Nanobody mutations against an endosialidase

The target is MSVVKELIRTDQDGTISFGNYELTKKTKLTDYEFKGDLYKIKTYNEITRLEKNDNLLYESVPGTAVTELDVNDTKVSYKISGNGNVSVTMGMQDDTEYRVVIDGVVAGHIKTSMGGKLSFSVELTEGKEAAVEIDVVG
The starting nanobody, numbered sequentially along the chain shown, is QVQLQESGGGLVQAGGSLRLSCVASGRISSDDAFVWFRQAPGKERKFVAAITDDITVYAESVKGRFTISRDNAKNTVHLQMNSLKPEDTAVYYCHSIDLESFDEYWGKGTQVTVSS

Here is the predicted structure of the unmutated complex.
């Protein structure tokens, strides 16, 4: 449920945590290396954005904190927290259908376009986390 | 360089409606996020609503009463405010963020006053 004060970290299980929506001024950290990839985090109360190798991986408006981010070819999962409702955009595969599940409830089936962007909203209450799971359909 | 100009504020009785407009000039990407904030006297700015692409998000205090929308052809964002309450009295600011560059732009604000 805590923000990531160091902006981005990796944990022993290979997951990534990032974002500090408590910051009042935009803050970034570049060139964070993990398993041969380079990450850039931009975060504060209005936005959290994580890029992997200069490509969008995660973005929210307003800002959020994300923990336990686990990404593979067919599934993305993480926990998300913030001060209120947010929009989330994920960088996913082009022209691919995904099922989005929030706190165990199917939020929708969304097919990405040529840009691979997958967008949805998450209802957040201050002090609570939501679990997000995104799976490839078919 | 982007400039934002709000309009549509004014004095209205409780229960009434106002429609705010924010016109953006300069270079605007379709990927930019647009956000409405408000600031009551002596308080910090508070989030009201955002529109990113076609996803809209609202603060709980305004959900169901306010509607954010965007007209990309005119580079204009609107905030339709219905069922206004005295607690909605504030200066309303239009805000945009270039999601790639992290550049942000603010309007000068428009006053909304809701009388009982």
């Amino acid at each position: 449920m805590s923000v990531v004060k160091e902006l981005i970290r990796t944990d022993q299980d290979g997951t990534i945590s990032f974002g500090n929506y408590e910051l009042t001024k935009k803050t970034k950290l570049t060139d964070y290396e993990f398993k041969g990839d380079l990450y850039k985090i931009k975060t504060y109360n209005e936005i959290t954005r994580l890029e992997k190798n200069d490509n969008l991986l995660y973005e929210s408006v307003p800002g959020t904190a994300v923990t336990e981010l686990d990404v593979n070819d067919t599934k993305v999962s993480y926990k998300i927290s913030g001060n209120g409702n947010v929009s989330v955009t994920m960088g996913m595969q082009d022209d691919t259908e995904y099922r989005v599940v929030i706190d165990g409830v199917v939020a929708g089936h969304i097919k990405t376009s040529m840009g691979g962007k997958l967008s949805f909203s998450v209802e957040l209450t201050e002090g609570k986390e939501a679990a997000v799971e995104i799976d490839v359909v078919g | 360089q982007v400039q934002l100009q709000e309009s549509g504020g004014g004095l209205v009785q409780a229960g009434g409606s106002l429609r705010l407009s924010c016109v953006a000039s300069g270079r605007i990407s379709s990927d930019d996020a647009f956000v409405w904030f408000r600031q009551a006297p002596g308080k910090e700015r508070k989030f009201v609503a955002a529109i990113t692409d076609d996803i809209t998000v609202y603060a709980e205090s305004v959900k169901g009463r306010f509607t954010i929308s965007r007209d990309n052809a005119k580079n204009t964002v609107h905030l339709q405010m219905n069922s206004l309450k005295p607690e909605d009295t504030a200066v309303y600011y239009c805000h945009s963020i270039d999601l790639e560059s992290f550049d942000e732009y603010w309007g000068k604000g428009t006053q909304v006053t809701v009388s009982s």
Every structure and every change in binding described here comes from computer prediction, and nothing was measured in the lab.

1. Might the variant with I to K at position 55, V to N at 57, L to R at 99 and E to N at 104 be expected to bind the target more poorly? In the parent sequence, I55 and V57 sit in CDR2: I55 packs against the target's S87, S119 and F120, and V57 against its N85, V86 and S87. In CDR3, L99 lies on the target's I47 and E59 while its backbone hydrogen-bonds to R49, and E104 hydrogen-bonds to Y44 despite having the acidic E46 nearby. Yes, much poorer binding is predicted, and the parent sequence stays as it is. None of the four new side chains is placed with confidence. A likely reason is that three greasy residues give way to polar or charged ones, though the four mutations cannot be told apart.

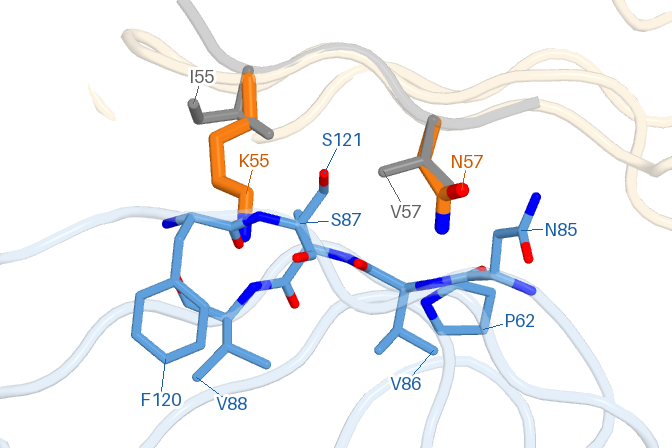
Close-up of I55K and V57N, the variant laid onto the earlier design's pose, with old side chains gray, new ones orange and target residues, including N85, S87 and F120, blue. In every panel, a dashed line is a polar contact in that particular model; the text goes by what most predictions agree on, which may be fewer bonds.

2. Predict the consequence of D to E at position 31 together with E to W at position 104 for target engagement. D31, in CDR1, forms a salt bridge with the target's K117, while E104 in CDR3 hydrogen-bonds to the target's Y44. Probably weaker engagement, by a plain margin, so neither mutation is kept. The model is unsure where either new side chain goes. D31E keeps its negative charge, whereas E104W swaps an acid for a bulky, uncharged ring that may fit poorly there. That is only a suspicion, since the two are not separated.

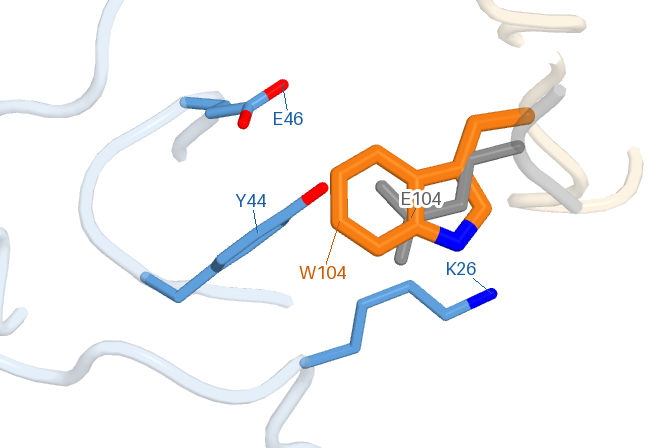
Close-up of E104W with the target's K26, Y44 and E46.

3. Indicate whether T to V at position 52, made with S to T at position 101, raises, lowers or preserves binding to the target. T52, in CDR2, only grazes the target's V61 and S87, and S101, in CDR3, has a similarly slight touch on K42. The pair is predicted to raise it, plainly, and both mutations carry forward into the parent sequence. V52 now packs properly against V61 and S87, while T101 holds no steady contact. Elsewhere, I55 reaches the target's S121 and E104 gains a salt bridge with K26. Valine is greasier than threonine, which probably suits V61, but the pair shares the credit.

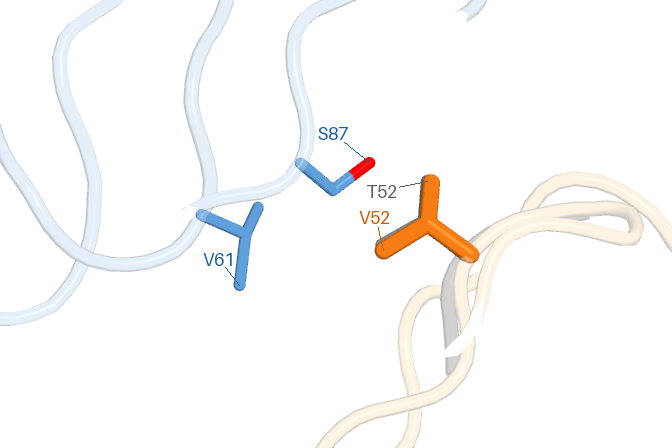
Close-up of T52V with the target's V61 and S87.

4. Does combining L to Q at position 99 with D to E at position 103 weaken binding? Both residues are in CDR3. L99 now packs on the target's E59, and D103 comes only marginally near K26. Yes, the prediction is a large loss, and the parent sequence is unchanged. Neither new side chain settles into a trustworthy position. D103E preserves charge while L99Q trades a greasy side chain for a polar one, so position 99 may matter more here, but this trial cannot show it.

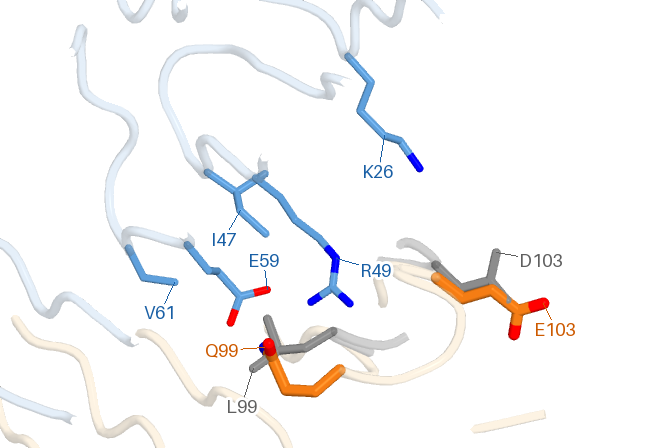
Close-up of L99Q and D103E, the variant laid onto the earlier design's pose, with the target's K26, I47, R49 and E59 among the residues drawn.

5. Suppose we need a binder at least as good as the parent sequence. Does the variant with F to R at position 102 clear that bar? F102, in CDR3, packs its ring on the target's K42, I47 and R49, and its backbone hydrogen-bonds to K26. No, it is predicted to fall far short, and F102 stays. The arginine has no reliable placement. Since the target's K26, K42 and R49 are all positively charged, another positive charge is probably repelled, and the aromatic packing is lost as well.

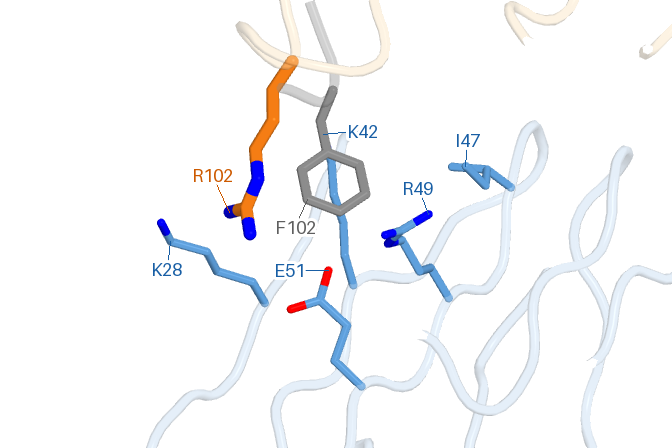
Close-up of F102R, the variant laid onto the earlier design's pose, with the target's K42, I47 and R49 among the residues drawn.

6. Is the variant with D to I at position 103 a stronger or weaker binder than the parent sequence? D103 sits in CDR3 with only a faint touch on the target's K26. Neither: it is expected to be about on par, and the mutation is not carried forward. I103 touches K26 just as faintly, and I55 lets go of the target's S121. A residue with so little contact probably has little to lose, even when its charge disappears.

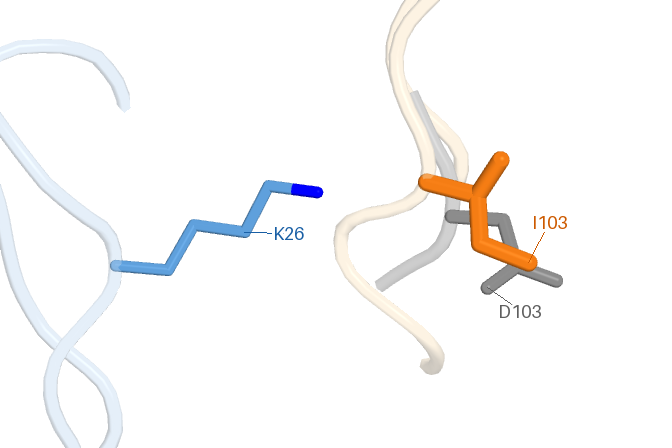
Close-up of D103I with the target's K26.

7. Might V to L at position 57, joined by F to A at position 102, be expected to make the nanobody bind more poorly? V57 in CDR2 packs on the target's N85, V86 and S87. F102 in CDR3 covers K42, I47 and R49, with a backbone hydrogen bond to K26. Yes, far poorer binding is expected, and both original residues remain. The model cannot confidently position either replacement. Alanine is much smaller than phenylalanine and has no ring, so lost packing is a plausible cause, though V57L may contribute too.

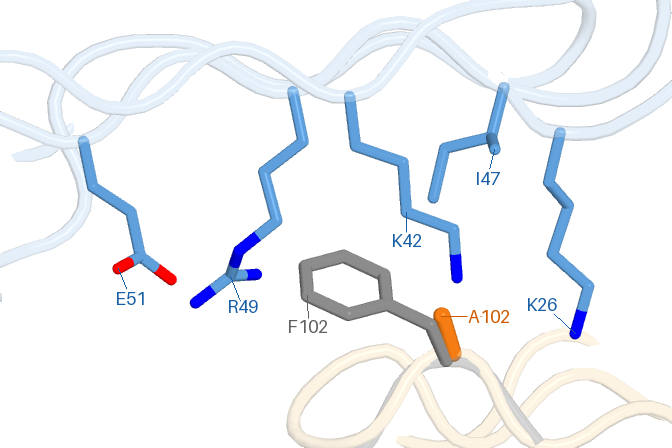
Close-up of F102A, the variant laid onto the earlier design's pose, with the target's K26, K42, I47 and R49 among the residues drawn.

8. Predict the consequence of V to F at position 57, on its own, for target engagement. The CDR2 valine rests on the target's N85, V86 and S87. Probably much weaker engagement, so V57 is retained. No dependable position emerges for the phenylalanine. It is as greasy as the residue it replaces but far bulkier, which suggests that this spot has little room to spare.

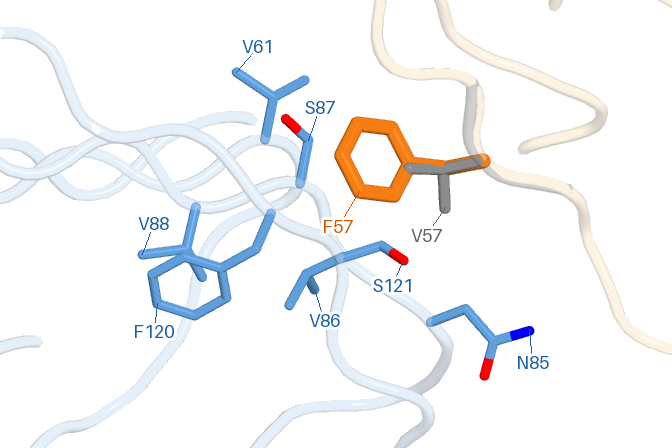
Close-up of V57F, the variant laid onto the earlier design's pose, with the target's N85, V86 and S87 among the residues drawn.

9. Indicate whether V to M at position 52 raises, lowers or preserves binding to the target. V52, the CDR2 residue brought in earlier, packs on the target's V61 and S87. It is predicted to lower it, and by a lot, so V52 stays in the parent sequence. The methionine's placement is uncertain. Both side chains are greasy, so greasiness alone does not seem to be enough; methionine's greater length may be the problem.

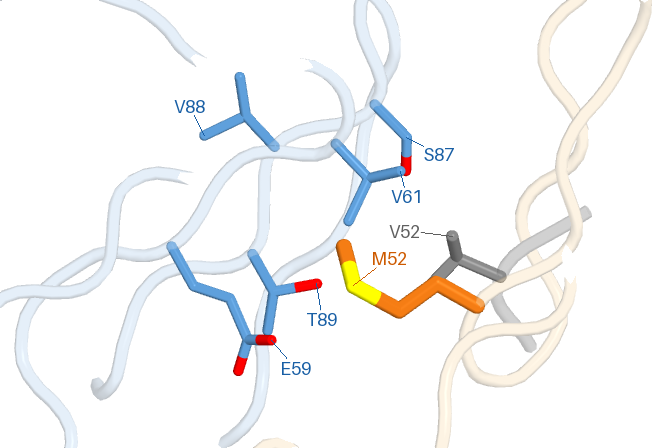
Close-up of V52M with the target's V61 and S87 among the residues drawn.

10. Does E to D at position 104 weaken binding? In the parent sequence this CDR3 glutamate packs on the target's K26 and forms a salt bridge with it, hydrogen-bonds to Y44, and sits near the like-charged E46. No, the prediction is that it plainly strengthens it, and D104 joins the parent sequence. The aspartate keeps the salt bridge with K26 and the awkward closeness to E46, but gives up the hydrogen bond to Y44. I55 also loses the target's S121. These contacts do not explain the gain.

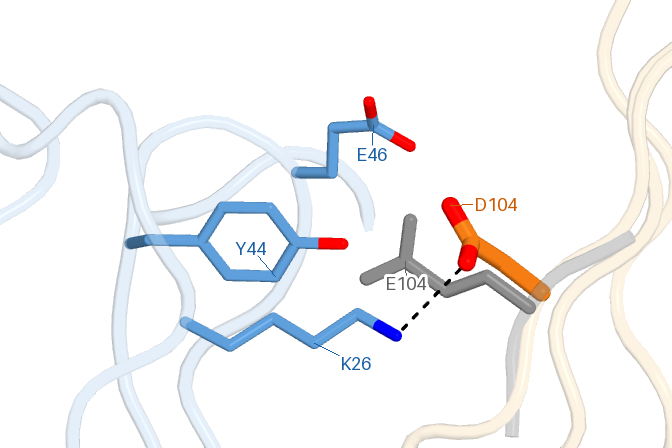
Close-up of E104D with the target's K26, Y44 and E46.

11. Again we want a binder no worse than the parent sequence. Does the variant with V to Y at position 52, H to R at 95, L to I at 99 and D to M at 104 qualify? V52, in CDR2, packs on the target's V61. The other three are in CDR3: H95 packs on and hydrogen-bonds to E46, L99 packs on I47 and E59, and D104 holds a salt bridge with K26. No, it is predicted to fall far short, and none of the four is adopted. All four new side chains lack a confident placement. Methionine carries no charge to pair with K26, which may be part of the loss, but four mutations at once leave the blame undivided.

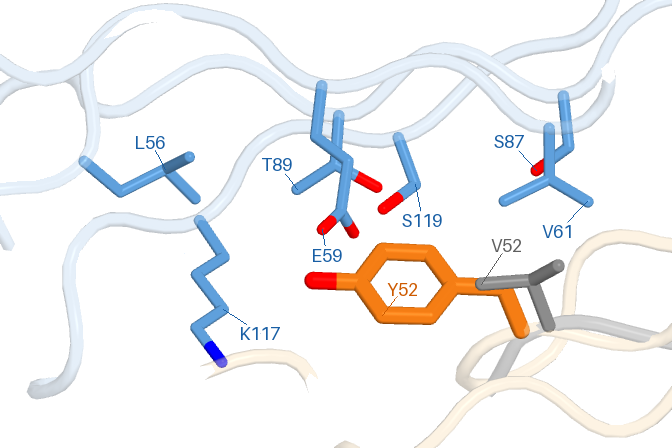
Close-up of V52Y with the target's V61, S87 and K117 among the residues drawn.

12. Is the variant with D to Q at position 31 and L to F at position 99 a stronger or weaker binder than the parent sequence? D31, in CDR1, has its salt bridge with the target's K117, and L99, in CDR3, packs on I47 and E59. Weaker, by a large predicted margin, so both mutations are dropped. Q31 finds no lasting partner on the target. F99, however, packs on I47, R49, E59 and V61, and its backbone hydrogen-bonds to K42 and R49. The binder's D53 also takes up a salt bridge with K117, and its W106 packs on E46. With so many contacts gained, the contacts do not explain the drop.

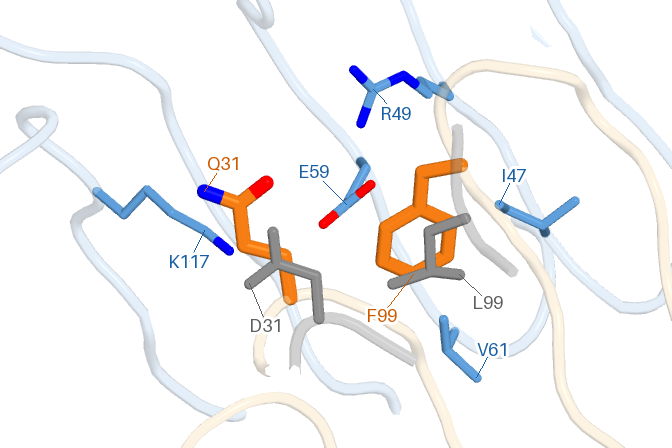
Close-up of D31Q and L99F with the target's I47, R49, E59, V61 and K117.

13. Might L to P at position 99, alone, be expected to give poorer binding? The CDR3 leucine packs on the target's I47 and E59. No, binding should be similar, and the parent sequence keeps L99. P99 still packs on E59 but not on I47, and the binder's I97 also leaves I47. In exchange, A33 of CDR1 now packs on the target's V61. Perhaps these small gains and losses cancel.

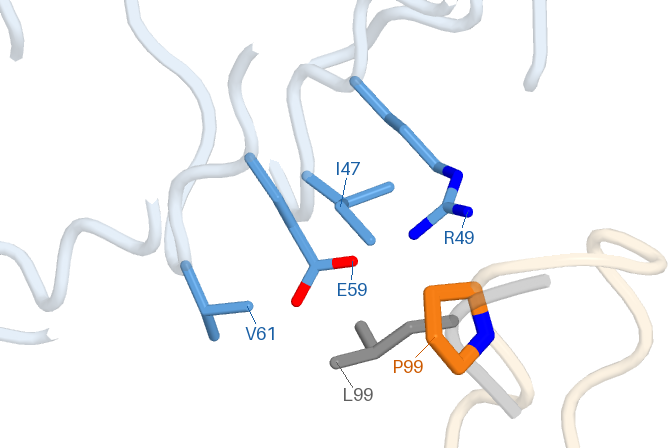
Close-up of L99P with the target's I47, R49, E59 and V61.

14. Predict the consequence of D to Q at position 31, with no companion, for target engagement. D31 in CDR1 holds the salt bridge with the target's K117. Probably weaker engagement, by a plain margin, so D31 stays. Q31 makes no steady contact with the target. Glutamine is neutral and cannot form a salt bridge with a lysine, which is the likely reason.

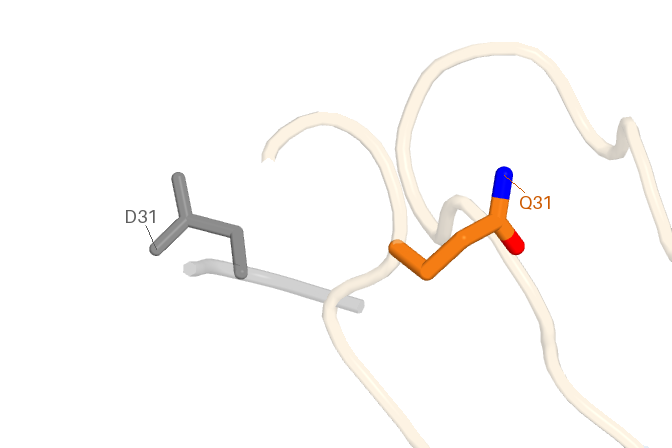
Close-up of D31Q, the old binder laid onto the new pose, with no target residue close enough to be drawn.

15. Indicate whether F to W at position 102 raises, lowers or preserves binding to the target. F102 in CDR3 packs on the target's K26, K42, Y44 and I47, with its backbone hydrogen-bonded to K26. It is predicted to lower it greatly, and F102 remains. W102 keeps the backbone bond and the packing on K26, K42 and I47, but not on Y44. Its neighbors shift: I97 swaps I47 for Y44, L99 leaves E59, and E60 loses its hydrogen bond to N85. The larger ring may be pushing the surroundings out of place.

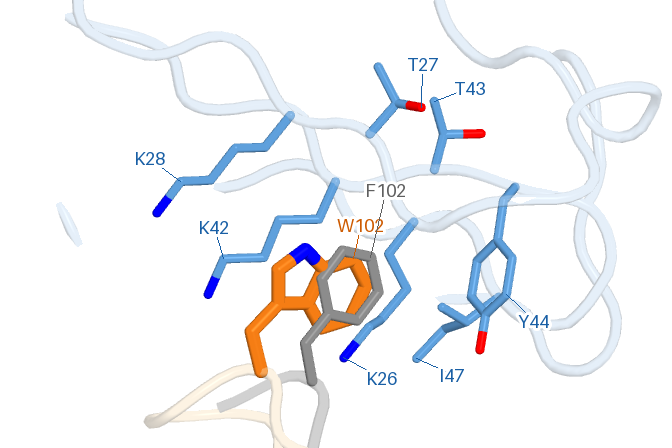
Close-up of F102W with the target's K26, K42, Y44 and I47 among the residues drawn.

16. Does T to S at position 56 weaken binding? T56 lies in CDR2 and has no steady contact with the target. No, it is predicted to strengthen it plainly, and S56 enters the parent sequence. The serine does not touch the target either. Around it, I55 regains S121, I97 packs on E46 and F102 on R49, while V57 loses N85. Why so small a trim should cause this is not clear from the contacts.

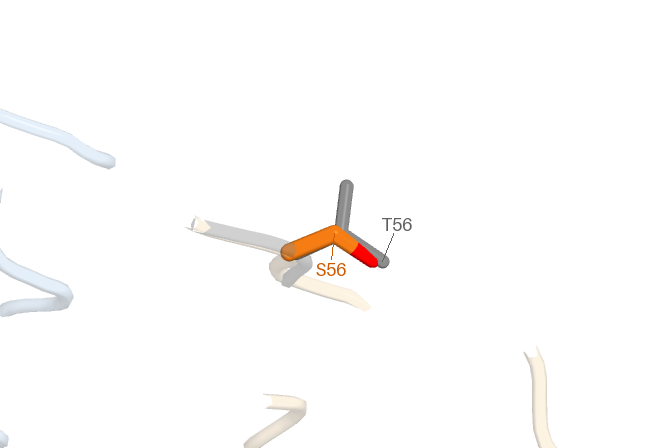
Close-up of T56S, with no target residue close enough to be drawn.

17. Would a variant with D to N at position 32, I to V at 55, L to P at 99 and D back to E at 104 be at least as good as the parent sequence? D32, in CDR1, has no steady contact. I55, in CDR2, packs on the target's S87, S119, F120 and S121. In CDR3, L99 packs on I47 and E59, and D104 has a salt bridge with K26. Yes, and it is predicted to surpass it plainly, so all four are carried forward. N32 still touches nothing steadily, V55 keeps all but S121, and P99 packs on R49. E104 packs on K26 and Y44 and regains its hydrogen bond to Y44, a plausible help, though the four share the credit.

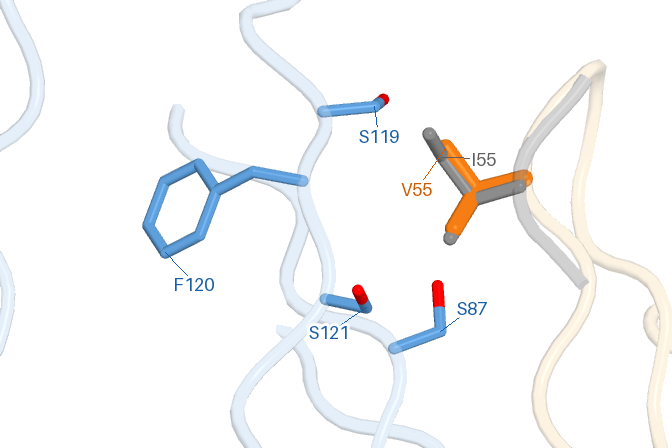
Close-up of I55V with the target's S87, S119, F120 and S121.

This variant is the overall best, predicted to bind far better than the starting nanobody; its sequence is QVQLQESGGGLVQAGGSLRLSCVASGRISSDNAFVWFRQAPGKERKFVAAIVDDVSVYAESVKGRFTISRDNAKNTVHLQMNSLKPEDTAVYYCHSIDPETFDEYWGKGTQVTVSS

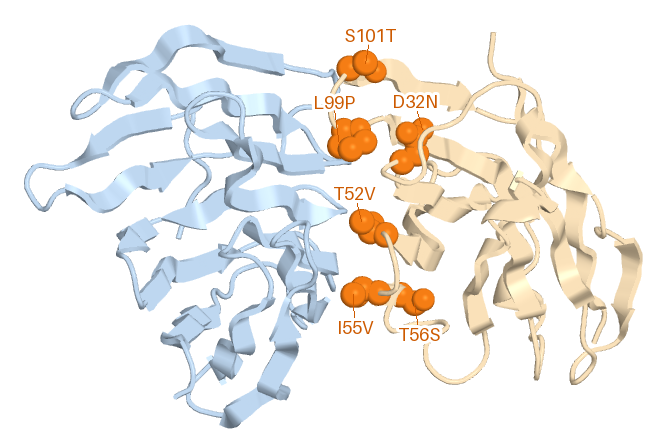
The whole final complex, with the target pale blue, the binder pale orange and the side chains that differ from the start shown as orange spheres.

What does this target want from a binder? The predictions favor a phenylalanine at position 102, resting among the target's K26, K42, Y44 and I47. Arginine and tryptophan each fail there alone, and alanine fails in company, so neither positive charge nor a larger ring is advisable.

In CDR2, compact greasy side chains are favored. Valine suits position 57, where phenylalanine alone is heavily penalized. Valine also suits position 52 beside the target's V61, where methionine alone does badly. Position 55 accepts isoleucine or valine against S87, S119 and F120; lysine there appears only in a losing group.

Charge matters at the edges. An aspartate at position 31 pairs with the target's K117, and neutral glutamine costs binding. Position 104 favors an acid near K26 and Y44: both glutamate and aspartate appear in improved designs, while uncharged replacements appear only in losing combinations. H95 against E46, and K63 against E123, also look worth keeping, though neither was tested alone.

Other positions are more forgiving. Position 99 takes leucine or proline; its other replacements failed only in combinations, so their own effects remain open. Position 103 tolerates isoleucine, and serine at 56 helps without touching the target. The predictions therefore favor guarding the phenylalanine, the compact CDR2 valines and the well-placed acids, and avoiding added bulk at 52 and 57 or positive charge at 102.